# Shaping a minibinder against an E. coli tetratricopeptide repeat protein

The binder covers a helical surface of an Escherichia coli tetratricopeptide repeat protein, together with an adjoining serine-rich loop. Tyrosines, leucine and alanine offer packing surfaces, with a glutamate toward each end. Two helices of the 94-residue binder lie against this site.

Target sequence: SAQYKLARISRFADEPLRNYEEALQWYLSAATQGHDLAQYELGQMYIQGIGVERDEVQAHRWFLQSAEQGYLHAQYHTARLYSGSESIPQD

Starting binder: SKERQQRIANLQAVIRVSKRLKALFKINYGKLGELIAELKYEIANTSPSDEDYEDLQEDLAEAKRLKARSPATIKMLEDSIAEKERIIAELKAQ

Structure prediction before any mutation:
Amino acid sequence: SAQYKLARISRFADEPLRNYEEALQWYLSAATQGHDLAQYELGQMYIQGIGVERDEVQAHRWFLQSAEQGYLHAQYHTARLYSGSESIPQD
Amino acid sequence: SKERQQRIANLQAVIRVSKRLKALFKINYGKLGELIAELKYEIANTSPSDEDYEDLQEDLAEAKRLKARSPATIKMLEDSIAEKERIIAELKAQ
């Protein structure tokens, strides 16, 4: 989607085009519309604290939504995360 | 104790998610096999000079890489589930 492409530009472009807060807004828009790659990338932003305060609970929720839609990168990442964990992040 | 019960509940929650992910991987492994067959067929029916030919080859290579990673990921999940189940059994025996 256009929203996903705009988010990637805002996140990965060189200065002055890079804007992590703008990327977050575009990813959030695409992710709430069900875009599986955007859900995965939004989870990455939350787990790393890029453009937003680090939030493992939100990252977990977005990674799982992406994995449920069949996005293999999200499935692989979430599998690695929970193979090494004894708990699910909670508020 | 409450700490022991909480640890057991946390491990059980991780096991539930891990089992769900394992099921998803198994489904996608089968779908990747079908996708690979379709891509091979399309490549066989696409001229090497077609603008899409290189993209099809890249899609095929990626599908093959993803399929090859799935058995190891499934085994990693299986091993993790078994270890957590063993820990739960030990905690319940205390």
């Amino acid at each position: 989607s256009a929203q996903y492409k705009l988010a990637r530009i805002s996140r990965f472009a060189d200065e002055p085009l890079r804007n992590y807060e703008e990327a977050l807004q575009w990813y959030l828009s695409a992710a709430t519309q069900g875009h599986d790659l955007a859900q995965y990338e939004l989870g990455q932003m939350y787990i790393q604290g890029i453009g937003v305060e680090r939030d493992e609970v939100q990252a977990h929720r977005w990674f799982l939504q992406s994995a449920e839609q069949g996005y293999l990168h999200a499935q692989y990442h979430t599998a690695r995360l929970y193979s090494g964990s004894e708990s699910i992040p909670q508020d | 104790s409450k700490e022991r019960q909480q640890r057991i509940a946390n491990l059980q929650a991780v096991i539930r998610v891990s089992k769900r992910l394992k099921a998803l991987f198994k489904i996608n492994y089968g779908k990747l096999g079908e996708l690979i067959a379709e891509l091979k067929y399309e490549i066989a029916n696409t001229s090497p000079s077609d603008e899409d030919y290189e993209d099809l080859q890249e899609d095929l290579a990626e599908a093959k890489r993803l399929k090859a990673r799935s058995p190891a990921t499934i085994k990693m999940l299986e091993d993790s589930i078994a270890e957590k189940e063993r820990i739960i059994a030990e905690l319940k025996a205390q």

Nothing here is measured in a lab: structures and outcomes alike are computed predictions. Each trial is compared with the parent, the best design so far. Residues belong to the binder unless marked as the target's.

## Trial 1: L24->E/F25->Y

In helix 1, L24 rests against target E68, and F25 against target Q75 and Y76. If only improvements are kept, does this pair qualify?

Prediction: It doesn't; binding falls sharply. No reliable pose emerges, and the two substitutions' effects cannot be separated here.

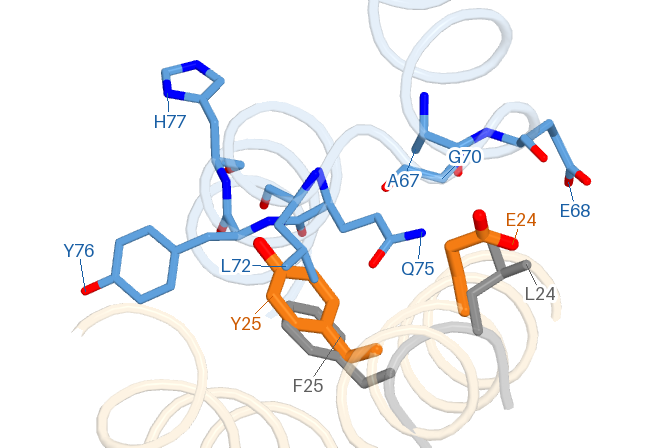
L24->E/F25->Y overlaid on the parent's pose, with old side chains gray, new ones orange, and target residues including E68, Q75 and Y76 blue. Here and below, any dashes link polar atoms that lie close in one sampled model; some don't hold up in repeat predictions, and the text doesn't count them.

## Trial 2: R20->Q/M76->V

R20 in helix 1 forms a salt bridge with target E68; M76 in helix 2 covers target A79, R80 and S83. Would binding stay the same?

Prediction: No, it would drop steeply, leaving the binder's placement uncertain. Glutamine's missing charge or valine's shorter reach could be responsible.

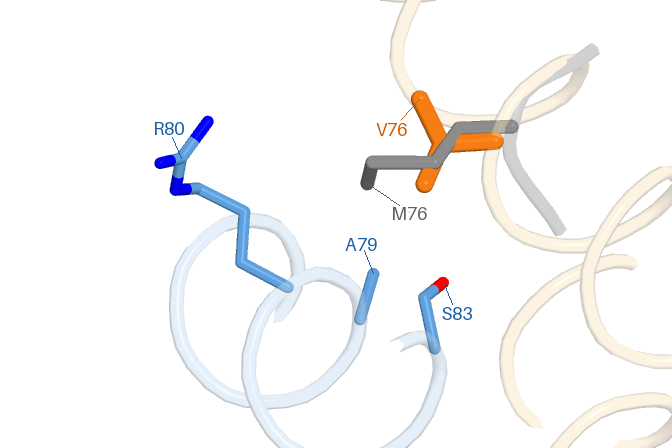
M76->V on the parent's pose, beside target A79, R80 and S83.

## Trial 3: L24->N/F25->Y

Asparagine replaces the leucine on target E68, while tyrosine again replaces the phenylalanine on target Q75 and Y76. Does binding go down?

Prediction: Yes, greatly, with no dependable pose. Suspicion falls on the tyrosine shared with trial 1.

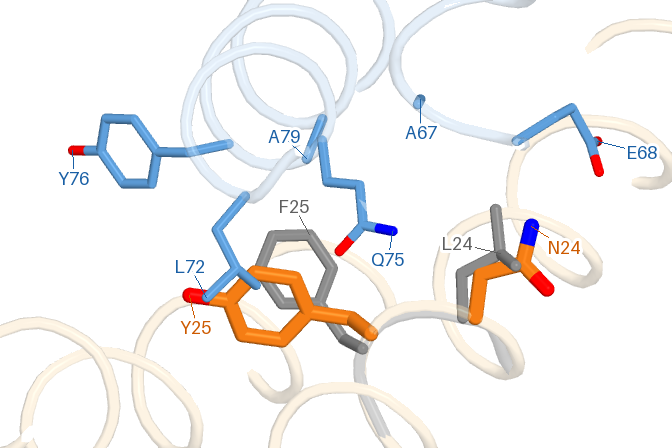
L24->N/F25->Y on the parent's pose, near target E68, Q75 and Y76.

## Trial 4: L24->N

Now only the leucine against target E68 changes. Is this variant worse than the parent?

Prediction: No, it is about equivalent, and the parent stays. N24 only grazes target E68 and Q75, and N28 loses its hydrogen bond to the target G70 backbone. This tolerance implicates F25->Y in trial 3, perhaps because the added hydroxyl fits poorly.

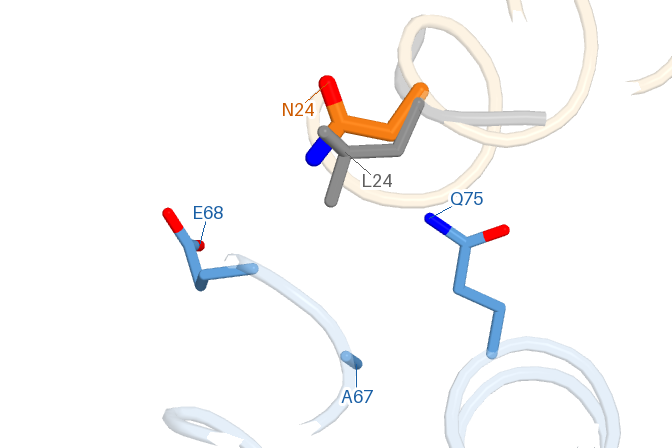
L24->N beside target A67, E68 and Q75.

## Trial 5: V17->M/I87->K

V17 in helix 1 contacts target Y82 and I88; I87 in helix 2 brushes target E86. What is the likely effect?

Prediction: A gain in binding, making this the parent. M17 keeps both contacts and reaches target L64, while K87 finds no steady partner. L21 gains packing against target Q75 and A79, though S80 loses a hydrogen bond to the target S83 backbone. Methionine's reach plausibly helps, but neither substitution is tested alone.

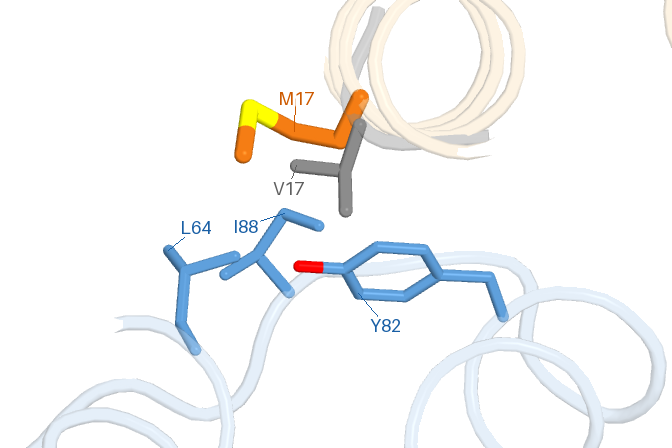
V17->M among target L64, Y82 and I88.

## Trial 6: E83->R

E83, in helix 2, has no lasting target contact. Does reversing its charge strengthen the hold?

Prediction: No, binding gets much weaker, and no clear pose remains. Direct contacts do not explain this loss.

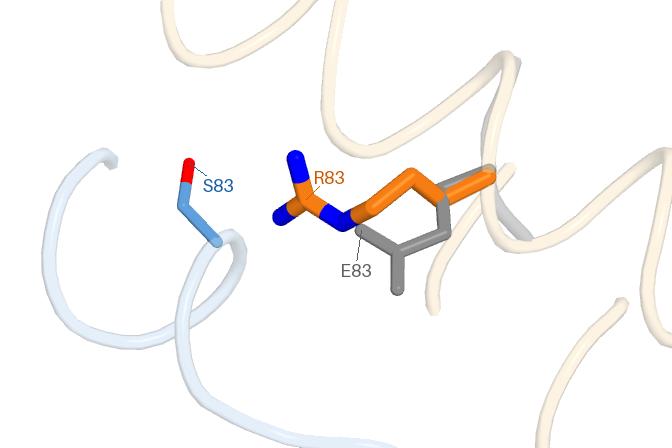
E83->R on the parent's pose, near target S83.

## Trial 7: R20->N/K84->L

R20 pairs with target E68, and K84 in helix 2 hydrogen-bonds to the backbone of target Y82 and S85. Does this variant earn a place?

Prediction: It doesn't; binding drops heavily, without a trustworthy pose. Asparagine cannot form the salt bridge, nor leucine's side chain the hydrogen bonds, so either may matter.

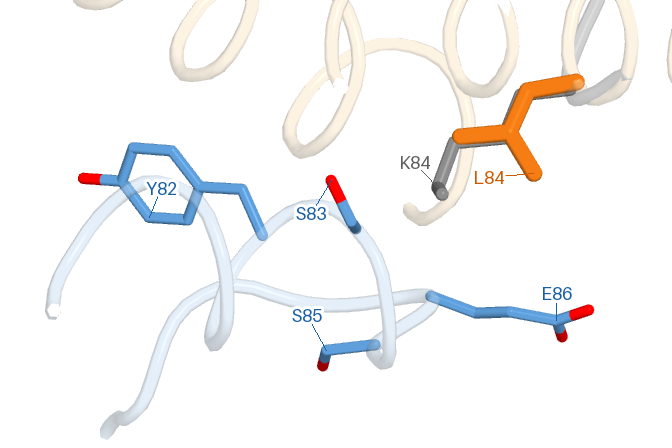
K84->L on the parent's pose, by target Y82, S83 and S85.

## Trial 8: L24->Y/K84->V

L24 leans on target E68, while K84 bonds to the backbone of target Y82 and S85. Would these substitutions leave binding unchanged?

Prediction: No, it would decrease greatly, with no settled pose. Valine's nonpolar side chain is a plausible cause, though tyrosine's bulk may contribute.

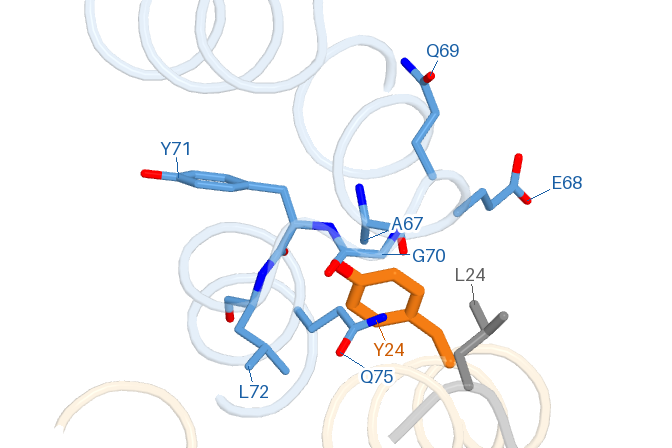
L24->Y on the parent's pose, near target E68, G70 and Q75.

## Trial 9: F25->L/S70->A

In this parent F25 touches target L72, Q75 and A79; S70 in helix 2 has no steady target partner. Does binding decline?

Prediction: No, it rises substantially, and both substitutions are kept. L25 sits against target Q75 and Y76, and the A70 backbone hydrogen-bonds to target Y76. Smaller nonpolar side chains may let both helices settle around that tyrosine, although the credit cannot be divided.

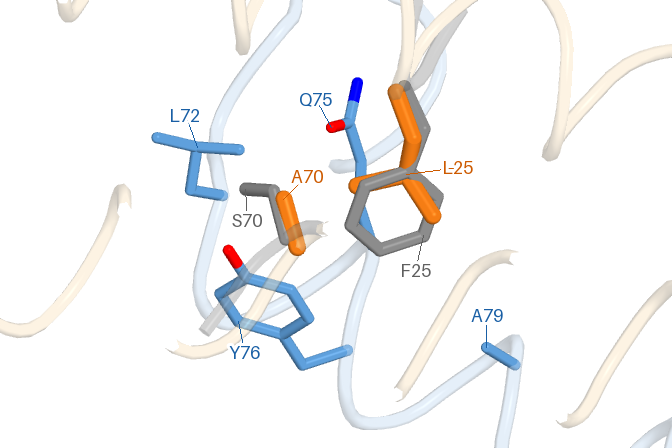
F25->L/S70->A with target L72, Q75, Y76 and A79.

## Trial 10: L21->T

L21, in helix 1, lies against target Q75, T78, A79 and Y82. Does the threonine variant bind worse?

Prediction: No, it binds better and becomes the parent. T21 packs only against target A79, so added contacts do not explain the gain. A smaller residue may relieve crowding.

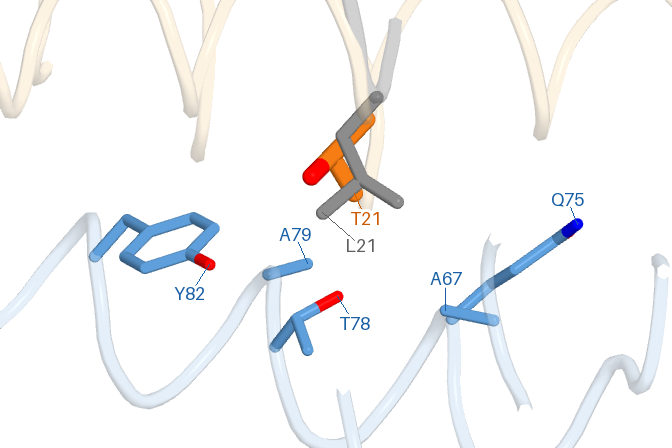
L21->T among target Q75, T78, A79 and Y82.

## Trial 11: L66->V/K84->E

L66 in helix 2 contacts target L72 and H73, and its backbone bonds to target Y76. K84 bonds to the backbone of target Y82, S83 and S85. What is likely to happen?

Prediction: A large loss of binding, with no reliable placement. Glutamate cannot donate hydrogen bonds to backbone carbonyls, a likely problem, but valine may also hurt.

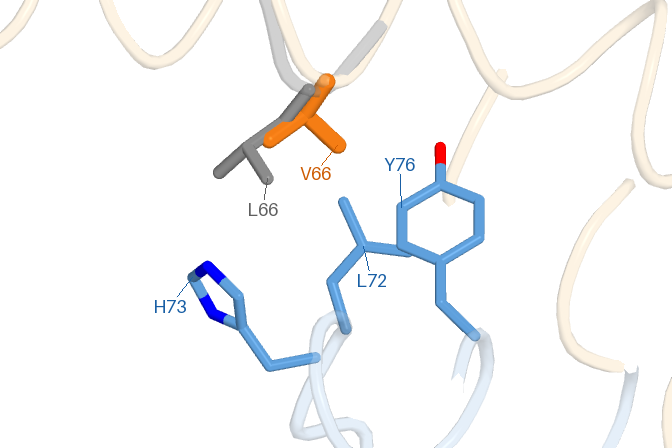
L66->V on the parent's pose, beside target L72, H73 and Y76.

## Trial 12: L66->I/A70->R

Both original residues hydrogen-bond to target Y76 through their backbones, and L66 also touches target L72 and H73. Does the pair tighten the grip?

Prediction: No, binding weakens markedly. I66 retains only target L72, R70 bonds to target Q75 instead, and L25 loses target Y76. Disrupted contacts around that tyrosine probably explain the loss.

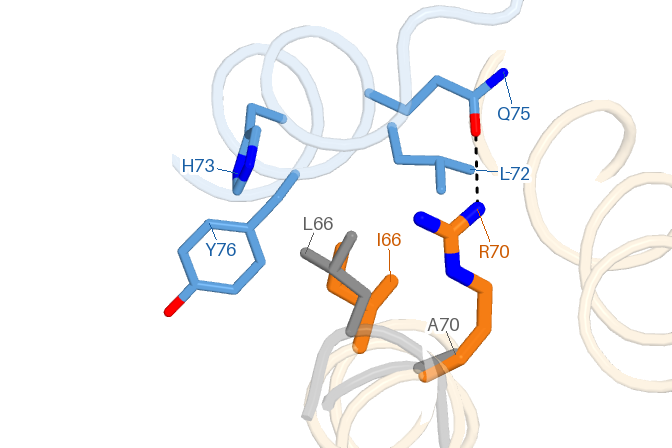
L66->I/A70->R with target L72, H73, Q75 and Y76.

## Trial 13: L24->Y/L66->M

L24 meets target E68, while L66 engages target L72, H73 and Y76. Is this pair worth keeping?

Prediction: It isn't; binding goes down. Both new residues preserve the old contacts, which leaves the decline unexplained.

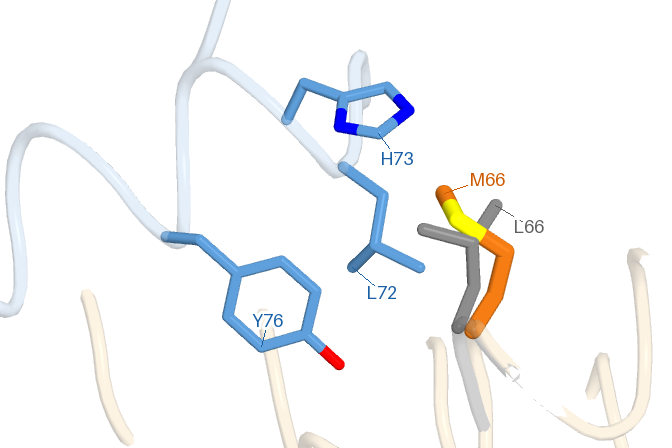
L66->M beside target L72, H73 and Y76.

## Trial 14: R69->K/L77->H

In helix 2, R69 lies on target Y76, close to the likewise positive target R80, and L77 covers target A79. Would binding hold level?

Prediction: No, it would fall a long way. The new residues keep those neighbours, but T21 loses target A79, L25 loses target Q75, and A70 loses its bond to target Y76. A polar histidine on a nonpolar patch may shift the fit, though lysine could contribute.

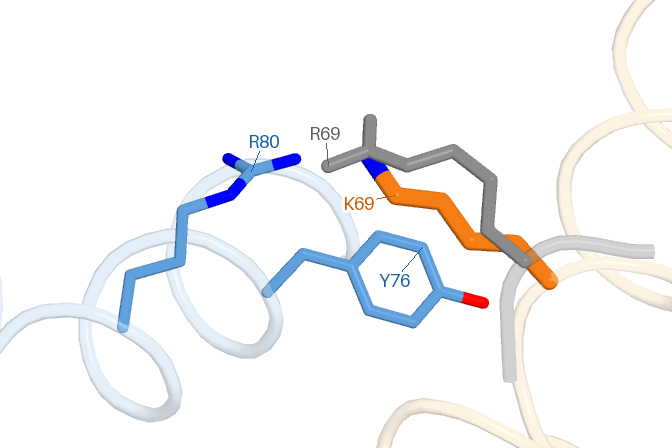
R69->K with target Y76 and R80.

## Trial 15: L24->D/K84->L

L24 contacts target E68, and K84 holds the backbone of target Y82, S83 and S85. Does binding fall?

Prediction: Yes, severely, and the pose becomes uncertain. Aspartate may repel target E68, while leucine cannot replace lysine's hydrogen bonds.

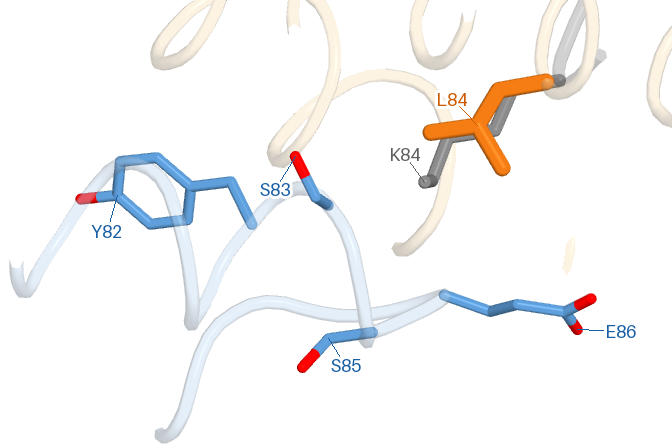
K84->L on the parent's pose, near target Y82, S83 and S85.

## Trial 16: L11->E

L11, in helix 1, rests on target E86. Is the glutamate variant a poorer binder?

Prediction: Yes, far poorer, with no convincing pose. It probably trades nonpolar packing for repulsion between two acids.

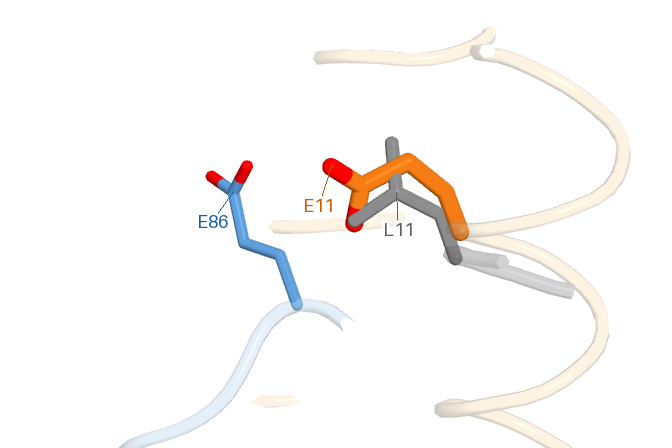
L11->E on the parent's pose, beside target E86.

## Trial 17: S18->Y/R20->N

S18 in helix 1 skims target Y82, and R20 forms its salt bridge with target E68. What effect should we expect?

Prediction: A major loss of binding, without a well-defined pose. Crowding by tyrosine, the missing positive charge, or both could account for it.

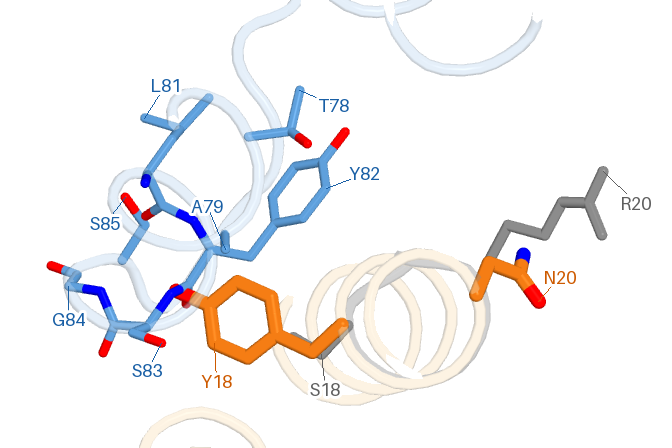
S18->Y/R20->N on the parent's pose, with target T78, A79 and Y82.

## Trial 18: M17->A/L66->E

M17 spans target L64, Y82 and I88; L66 meets target L72, H73 and Y76. Does the pair strengthen binding?

Prediction: No, binding stays roughly level, and the parent is retained. A17 keeps only target Y82, while E66 keeps target L72 and the backbone bond to target Y76. T21 gains a hydrogen bond to target T78 and L24 reaches target Q75, possibly offsetting the lost packing.

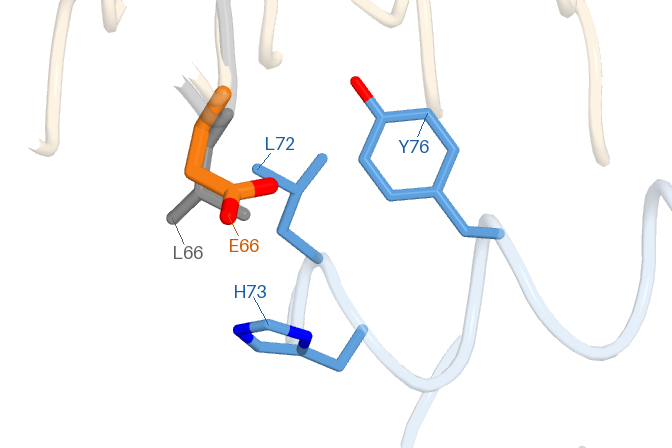
L66->E beside target L72, H73 and Y76.

## Trial 19: L24->P/K84->R

L24 sits against target E68, and K84 bonds to the backbone of target Y82, S83 and S85. Does this pair qualify as an improvement?

Prediction: It doesn't; binding drops sharply. R84 preserves those bonds and adds packing against target S83, but P24 merely grazes target Q75, which L25 loses. Helix distortion by proline is the likelier cause, though it is not isolated.

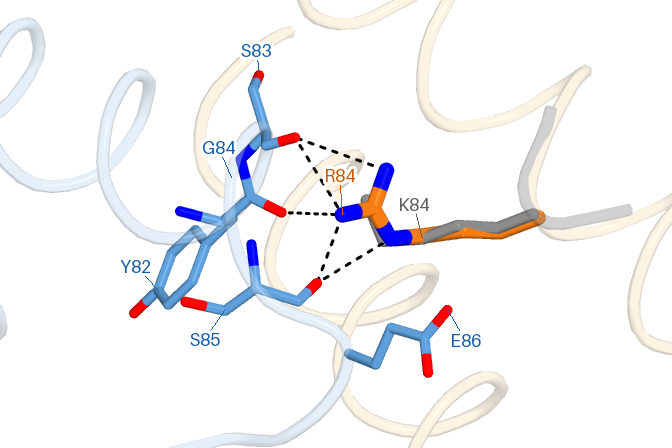
K84->R with target Y82, S83 and S85.

## The resulting design

The best design comes from trial 10 and carries V17->M/L21->T/F25->L/S70->A/I87->K.

Final binder: SKERQQRIANLQAVIRMSKRTKALLKINYGKLGELIAELKYEIANTSPSDEDYEDLQEDLAEAKRLKARAPATIKMLEDSIAEKERKIAELKAQ

It is predicted to bind far better than the start. Its interface is confidently modelled, and here K87 forms a salt bridge with target E86.

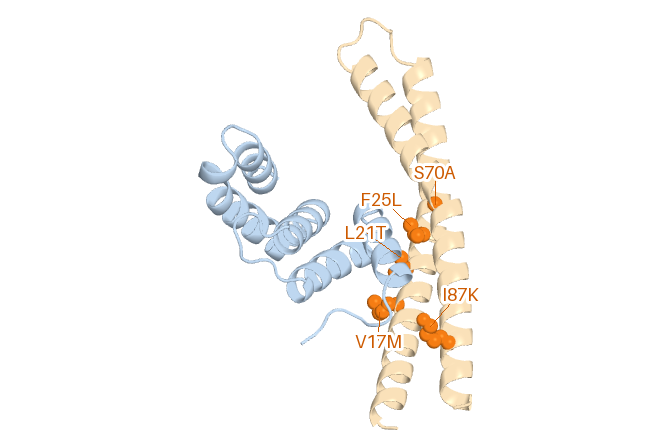
The whole final complex, with the target pale blue, the binder pale orange and substituted side chains as orange spheres.

## What this target wants

The predictions favor a compact, mostly nonpolar centre: threonine over leucine at 21, and leucine at 25 together with alanine at 70. L25, L66, R69, A70 and T73 surround target Y76, while M76 and L77 cover target A79. V14 and M17 supply nonpolar packing against target Y82 and I88.

Around that centre, the favored design places positive side chains: R20 at target E68, R7 and K87 at target E86, and K84 donating hydrogen bonds to the target backbone. There is some latitude, since asparagine at 24 and the M17->A/L66->E pair are each tolerated in their parents.

The predictions argue most directly against glutamate at 11, arginine at 83 and tyrosine at 25. With less certainty, because the evidence comes from paired substitutions, they also discourage removing the charge at 20, nonpolar or acidic residues at 84, proline at 24, and changes that loosen the hold on target Y76.